# An antibody Fv against an acidic face of a DinB family protein

This site on a DinB family protein posed a problem of mixed chemistry. Its helices were crowded with aspartates and glutamates, interspersed with histidines and flanked by hydrophobic loop residues. Covering such a surface displaces water from charged groups, which then need new partners.

All structures and outcomes described here were computed predictions, and none was verified by measurement.

Target sequence: MDRDALLGREDEAWSAFVDAFAGLPDDRREVEGVVPGWSVKDLVWHCGYWADYVGDVLERISAGQPEPPDQDWEALNTMVAEDGKRLPWDEVIVAAERGRDRARAALIAMSDVTDAAASEFTDETFDHYEEHTAEIAAFAAAGKG

Starting Fv: VH: QVQLQESGPGLVKPSETLSLTCTVSGFSGGYYYLHWVRQAPGKGLEWLGVIASSGITYYNTPFTSRLTISVDTSKNQFSLKLSSVTAADTAVYYCARGKYFSIKHWGQGTLVTVSS VL: EIVLTQSPDFQSVTPKEKVTITCRASQSIGDKLHWYQQKPDQSPKLLIKHVDIKMSGIPSRFSGSGSGTDFTLTINSLEAEDAATYYCQQSKTNIWTFGQGTKLEIK

The predicted pose of the binder on its target:
Amino acid sequence: MDRDALLGREDEAWSAFVDAFAGLPDDRREVEGVVPGWSVKDLVWHCGYWADYVGDVLERISAGQPEPPDQDWEALNTMVAEDGKRLPWDEVIVAAERGRDRARAALIAMSDVTDAAASEFTDETFDHYEEHTAEIAAFAAAGKG
Amino acid sequence: QVQLQESGPGLVKPSETLSLTCTVSGFSGGYYYLHWVRQAPGKGLEWLGVIASSGITYYNTPFTSRLTISVDTSKNQFSLKLSSVTAADTAVYYCARGKYFSIKHWGQGTLVTVSS
Amino acid sequence: EIVLTQSPDFQSVTPKEKVTITCRASQSIGDKLHWYQQKPDQSPKLLIKHVDIKMSGIPSRFSGSGSGTDFTLTINSLEAEDAATYYCQQSKTNIWTFGQGTKLEIK
Repeated sequence: MDRDALLGREDEAWSAFVDAFAGLPDDRREVEGVVPGWSVKDLVWHCGYWADYVGDVLERISAGQPEPPDQDWEALNTMVAEDGKRLPWDEVIVAAERGRDRARAALIAMSDVTDAAASEFTDETFDHYEEHTAEIAAFAAAGKG
Repeated sequence: QVQLQESGPGLVKPSETLSLTCTVSGFSGGYYYLHWVRQAPGKGLEWLGVIASSGITYYNTPFTSRLTISVDTSKNQFSLKLSSVTAADTAVYYCARGKYFSIKHWGQGTLVTVSS
Repeated sequence: EIVLTQSPDFQSVTPKEKVTITCRASQSIGDKLHWYQQKPDQSPKLLIKHVDIKMSGIPSRFSGSGSGTDFTLTINSLEAEDAATYYCQQSKTNIWTFGQGTKLEIK
């Protein structure tokens, strides 16, 4: 998949992600239980964080630098979620959009989109958004019941 | 680098519970999507189930009554229990770590034979 | 359940020739189709995810194509080391399935 296809796919998935929660009433954005312990706001923050992370990874690949070392993803996700819970919705959505923009800008700026870069971008943008879009959609449907 | 290693008894009697442990090394936190896949001798790959980082499990339909997948994050281990085994459960069992839609890291596999 | 049917089950191939392996899904799976290689006595290896995204270190002779229900793995100019069994896998639903496998041998 070339750069334009990756960017198009990311845009599709982000649009679907936004659509999944755009129709929710404001008072449902922070209700936990979309996944255990997490609300829609928590998932938006989480997706934004990992989009920003992959922006960093792509920037490092472009600069010929080592990728970040593997981490305890479960512990990191928990720590990141705790930070986002302290923020209001408006700050969370802005931060998520910035993370998305960084990931896209990093891919656009690459002179050669390597297989490694395409794989990392896929993992942390449209694959990630699609997984949580499905969870949010199920939560929204259950609330109408 | 993330490495996965299966361990457990290579021989299990019919009607008993098959119990395997997978140890994840490399300190990557690699429990995000932890899968079990098996392969009967001379046959293809069969996906058994997954435990997601959210704690949610999904089991392949034939195994929903017999299969339990669990994780112990304090030991970097996850496990498979398959109850009421028969000779049809003889296979190489793989533990594996993937992301959202595919499996990148595979263990070496361990043969489990179900025989009286 | 989404069934994946591969073709052929087995193929004996001359080195340097082009090989195609097909995978057909029982219903549309979009781009949720992935390819694995398993050499004798080894664990499977992810080659290609999302139809055509090659994993790092996979030789340029491998490529994937297709959409919806019909997918193809292509090996341009087969090498002896490519003798293996190839599997497709779908992740459209939370219950994943593999195709039955395609075994390639070198003549």

Numbering is sequential along each chain and follows no antibody scheme. Binder residues are labelled heavy-chain or light-chain, and unlabelled residues belong to the target.

## Light-chain CDR1 and heavy-chain CDR1

I'd call light-chain K32T a heavy loser in predicted binding against the starting design. The lysine had formed a salt bridge with target E130, despite lying near the positive R9. With threonine, the Fv could not be placed reliably, perhaps because the short side chain could not reach E130.

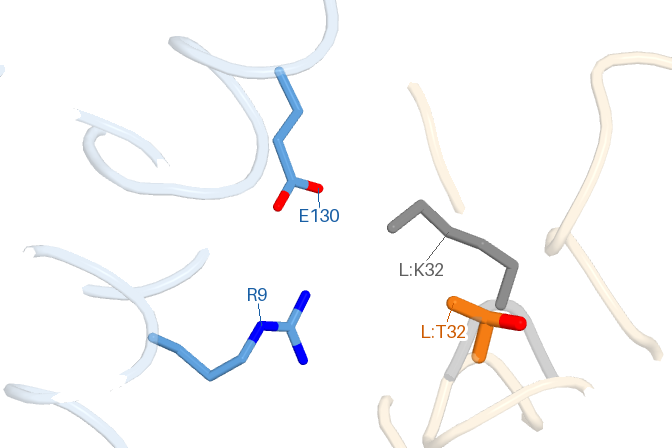
Light-chain K32T near target R9 and E130, with the old side chain gray, the new one orange and target residues blue. Each close-up shows one of several predicted models, with close polar atoms joined by dashes; the discussion ignores those that don't recur across predictions.

Here's what heavy-chain Y31D did: it raised predicted affinity greatly and became the running best. The tyrosine had only grazed target E74, whereas the aspartate hydrogen-bonded to H46, H128 and H132. A compact carboxylate probably suited this cluster because histidines can donate hydrogen bonds to it. Heavy-chain T73 also gained a hydrogen bond to E74.

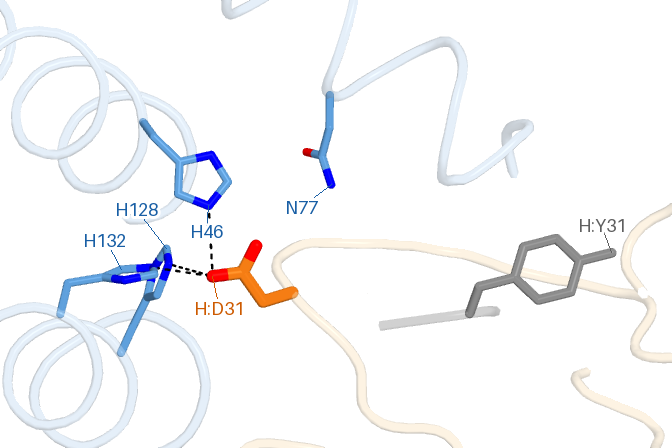
Heavy-chain Y31D with target H46, N77, H128 and H132, the old binder overlaid on the new pose.

## The CDR2 loops and their surroundings

The next candidate paired heavy-chain G29I with light-chain I53A, and the predicted verdict was a badly impaired binder. The glycine had skimmed target W50 and E124, while the light-chain isoleucine had rested against M1 and T122. No dependable pose emerged, so neither added bulk nor lost packing could be singled out.

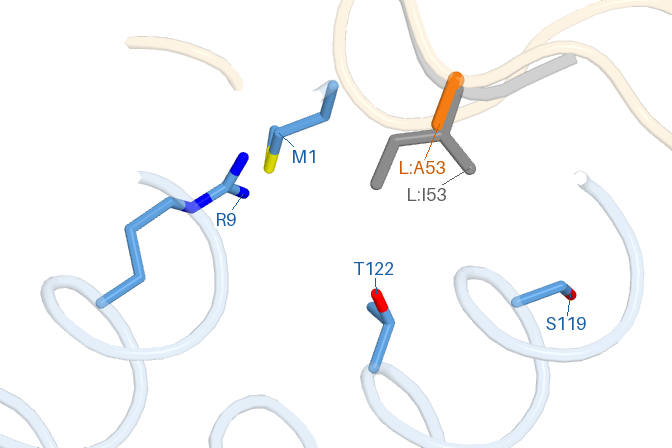
Light-chain I53A with target M1, R9, S119 and T122, the variant overlaid on the earlier pose.

Heavy-chain S54G and light-chain M55K were made together, and the predicted outcome was a decline. The serine's packing against target V35 gave way to a faint touch on P36. The methionine had brushed D115 and S119, but the lysine found no lasting partner. Elsewhere, heavy-chain K104 gained a salt bridge to D123 and heavy-chain T73 lost its bond to E74.

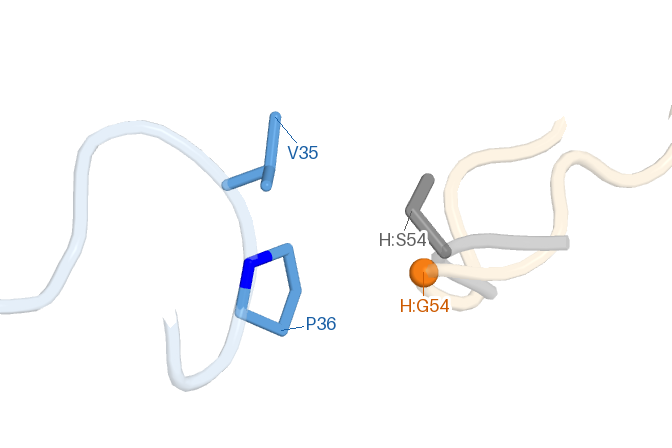
Heavy-chain S54G beside target V35 and P36.

In terms of predicted binding, light-chain I53F was a long step backward from the running best. The ring kept contact with target M1 but traded T122 for A118 and S119, while light-chain K49 lost its packing and hydrogen bonds to S119. The larger side chain plausibly crowded out that polar contact.

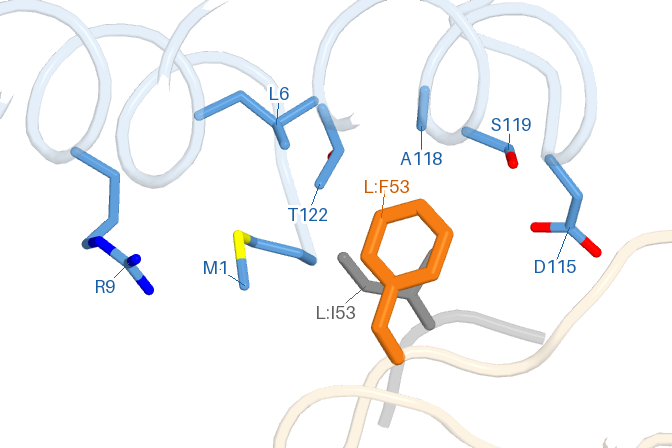
Light-chain I53F among target M1, A118, S119 and T122.

## The heavy chain along the acidic helix

The heavy-chain Y33K candidate was compared with the running best, and its predicted binding was judged better. A hydrogen bond to target E131 became a salt bridge, suggesting that this carboxylate preferred a charged partner. Light-chain I53 added packing against A118, and heavy-chain T73 lost its bond to E74. The mutation was carried forward.

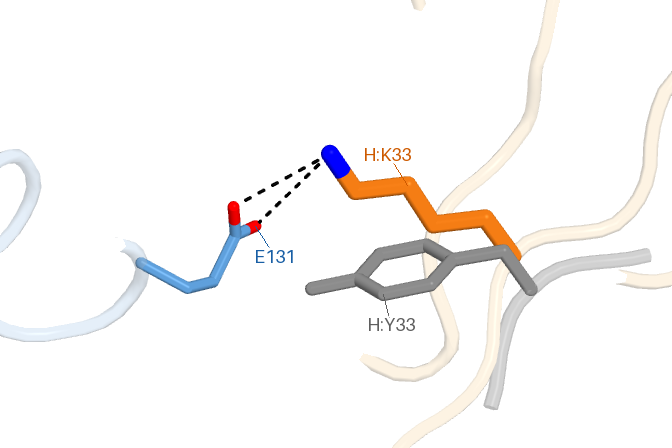
Heavy-chain Y33K facing target E131.

I'd call heavy-chain F101H, in CDR3, neutral for predicted binding, and it was not kept. Phenylalanine had lain against target D127 and E130, while histidine retained only D127. Either flat ring apparently gave adequate cover.

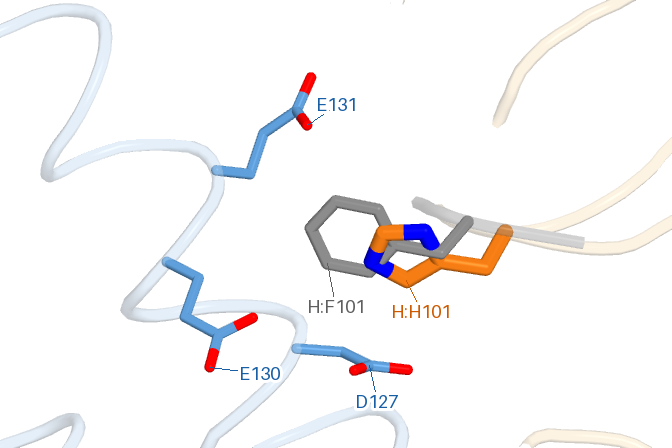
Heavy-chain F101H with target D127, E130 and E131.

Here's what heavy-chain K99G did: it lowered predicted affinity. The lysine had packed against target D123 and formed a salt bridge with E124, and glycine did neither. A new backbone hydrogen bond from heavy-chain G30 to E124 seemed a poor substitute for the charge pair.

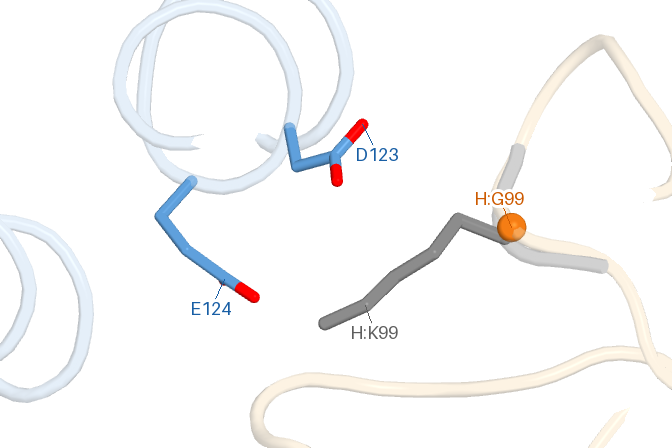
Heavy-chain K99G beside target D123 and E124.

## Heavy-chain CDR1 and the rim of the site

For heavy-chain F27P with light-chain D52E, the predicted verdict was an equivalent binder, and the running best stood. Proline gave up packing and a backbone hydrogen bond to target W73 and settled against D70. The glutamate leaned on M1 as the aspartate had. These edge contacts appeared exchangeable.

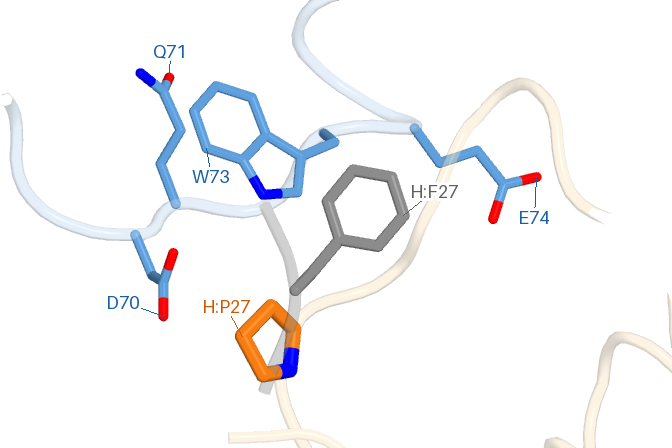
Heavy-chain F27P near target D70, Q71, W73 and E74.

The mutation heavy-chain G29P was made, and the predicted outcome was a steep decline. Glycine had only skirted target W50, W73 and E124, and proline held no stable contact. Nearby, heavy-chain D31 lost its hydrogen bonds to H46 and H128 and gained one to the E74 backbone. Proline's restricted backbone probably reshaped the loop and drew the aspartate away.

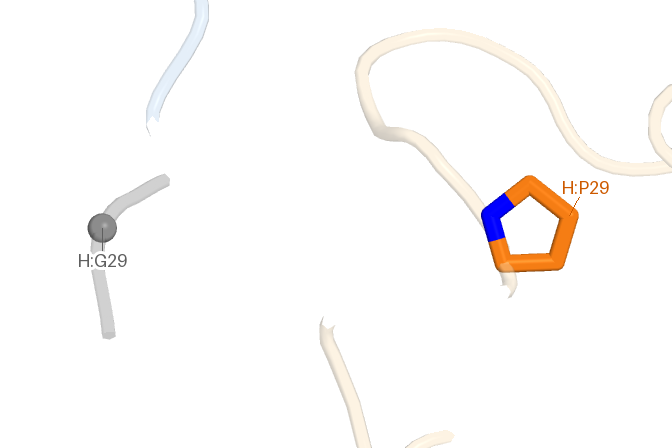
Heavy-chain G29P, the old binder overlaid on the new pose, with no target residue near enough to draw.

In terms of predicted binding, heavy-chain G29F was neither a gain nor a loss, and it was not retained. The ring merely grazed target E74, while heavy-chain S28 picked up hydrogen bonds to D72 and the W73 backbone. Bulk alone therefore seemed tolerable here.

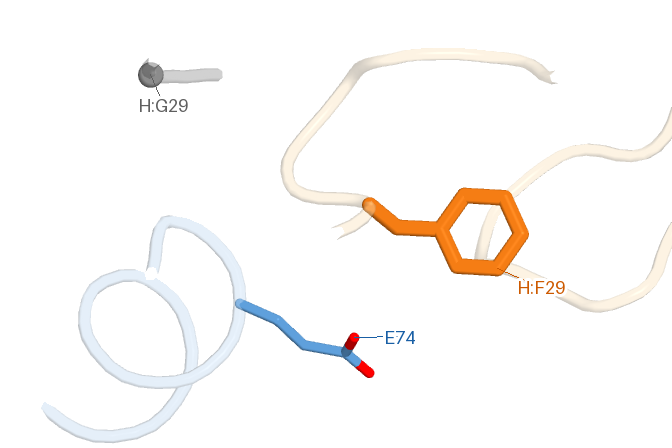
Heavy-chain G29F near target E74, the old binder overlaid on the new pose.

## The histidine cluster and the flanking contacts

A candidate carrying heavy-chain D31P and light-chain D31G was set against the running best, and its modelled binding was judged far worse. Proline exchanged the histidine hydrogen bonds for glancing contact with target W73 and N77, and glycine lost the salt bridge to R9. Either loss could have contributed.

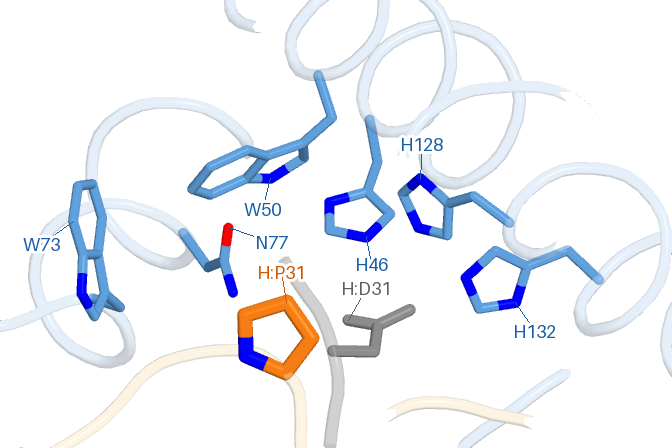
Heavy-chain D31P with target H46, W73, N77, H128 and H132.

I'd call heavy-chain G30S with heavy-chain F101R neutral for predicted binding, and neither was kept. Serine packed against target W50 and hydrogen-bonded to E124 and, through its backbone, N77. Arginine still lay against D127 but swapped E130 packing for a salt bridge to E131. The contacts did not explain why these additions brought no gain.

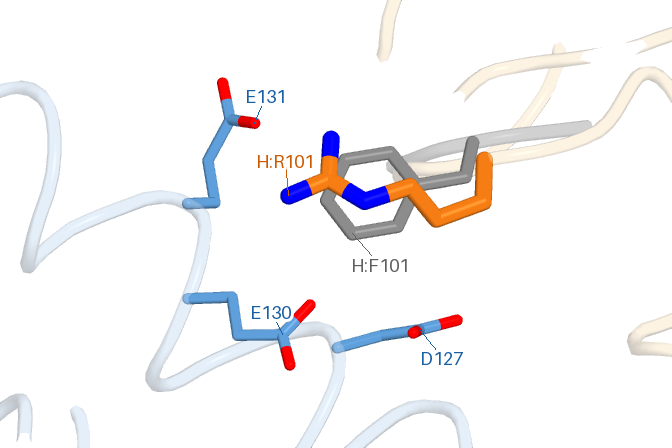
Heavy-chain F101R with target D127, E130 and E131.

Here's what heavy-chain G30I and light-chain K32Y did together: they raised predicted affinity and became the running best. Where glycine had made little contact, isoleucine nestled against target V35, W38, H46, N77 and H132. Tyrosine held E130 by a hydrogen bond without placing a positive charge near R9. Better packing and reduced repulsion may both have helped, although heavy-chain Y100 lost its hydrogen bond to H128.

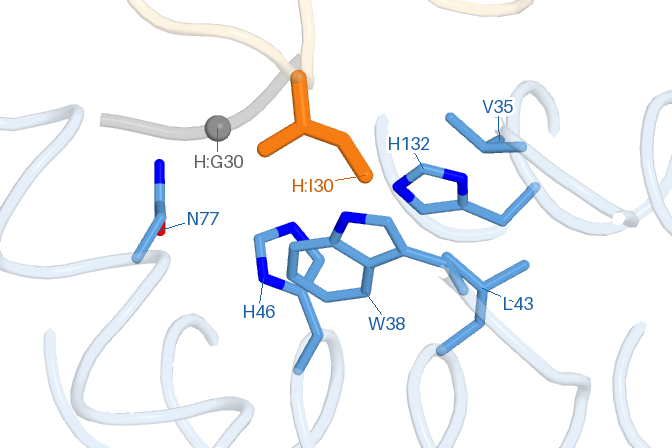
Heavy-chain G30I among target V35, W38, H46, N77 and H132, the old binder overlaid on the new pose.

For heavy-chain G29D with light-chain D31G, the predicted verdict was an impaired binder. The new aspartate hydrogen-bonded to target N77, but heavy-chain I30 lost its packing there, and the light-chain salt bridge to R9 disappeared. The two mutations' shares could not be separated.

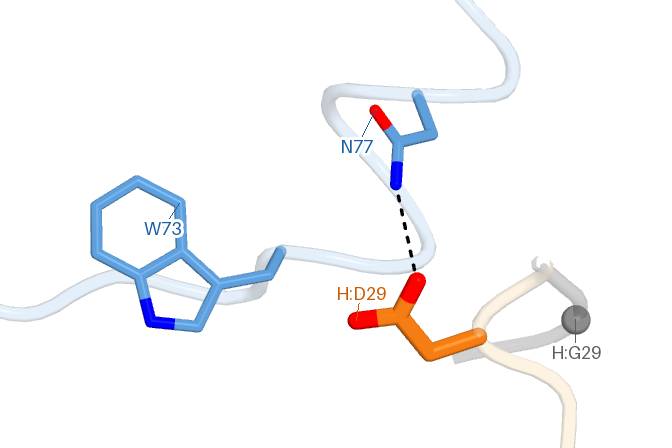
Heavy-chain G29D beside target W73 and N77.

Heavy-chain I30W and light-chain Y32F were made together, and predicted binding declined sharply. Tryptophan touched the same target residues as isoleucine but may have fitted them poorly. Phenylalanine, lacking a hydroxyl, lost the hydrogen bond to E130. Neither mutation was tested alone.

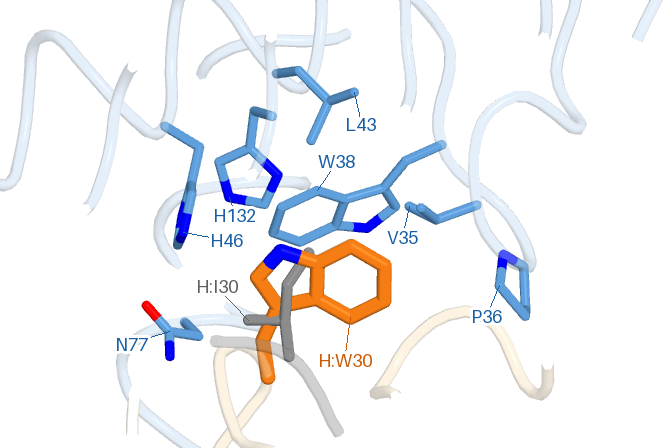
Heavy-chain I30W among target V35, W38, H46, N77 and H132.

## The whole interface

The best design carried heavy-chain G30I, Y31D and Y33K, together with light-chain K32Y. Its predicted binding was far better than that of the start.

Final Fv: VH: QVQLQESGPGLVKPSETLSLTCTVSGFSGIDYKLHWVRQAPGKGLEWLGVIASSGITYYNTPFTSRLTISVDTSKNQFSLKLSSVTAADTAVYYCARGKYFSIKHWGQGTLVTVSS VL: EIVLTQSPDFQSVTPKEKVTITCRASQSIGDYLHWYQQKPDQSPKLLIKHVDIKMSGIPSRFSGSGSGTDFTLTINSLEAEDAATYYCQQSKTNIWTFGQGTKLEIK

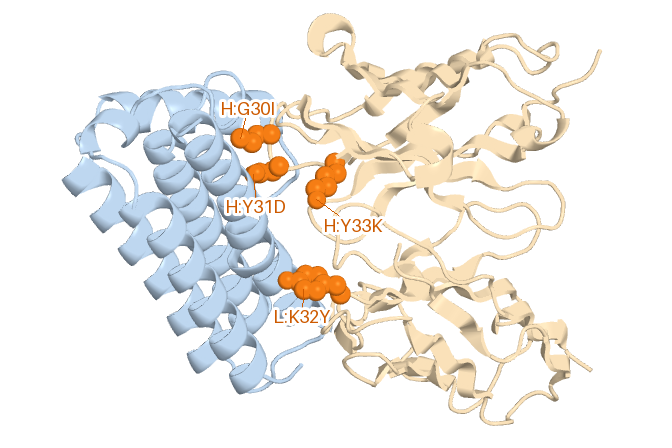
The final complex, with the target pale blue, the binder pale orange and side chains differing from the start as orange spheres.

The predictions favored matching charge locally. Even on this acidic target, the clearest gain came from an aspartate, at heavy-chain 31, facing the histidines. Lysines suited heavy-chain 33 and 99, opposite E131 and E124. Evidence from paired mutations favored a medium-sized hydrophobic residue at heavy-chain 30, a long hydrogen-bond donor at light-chain 32 and a carboxylate at light-chain 31. Rings at heavy-chain 100 and 101 covered the acidic helix, while isoleucine at light-chain 53 left room for light-chain K49 to reach S119.

The predictions disfavored proline at heavy-chain 29, phenylalanine at light-chain 53 and side chains too short to reach E124 or E130. Added contacts were no sure route to better predicted binding, especially where they displaced existing hydrogen bonds.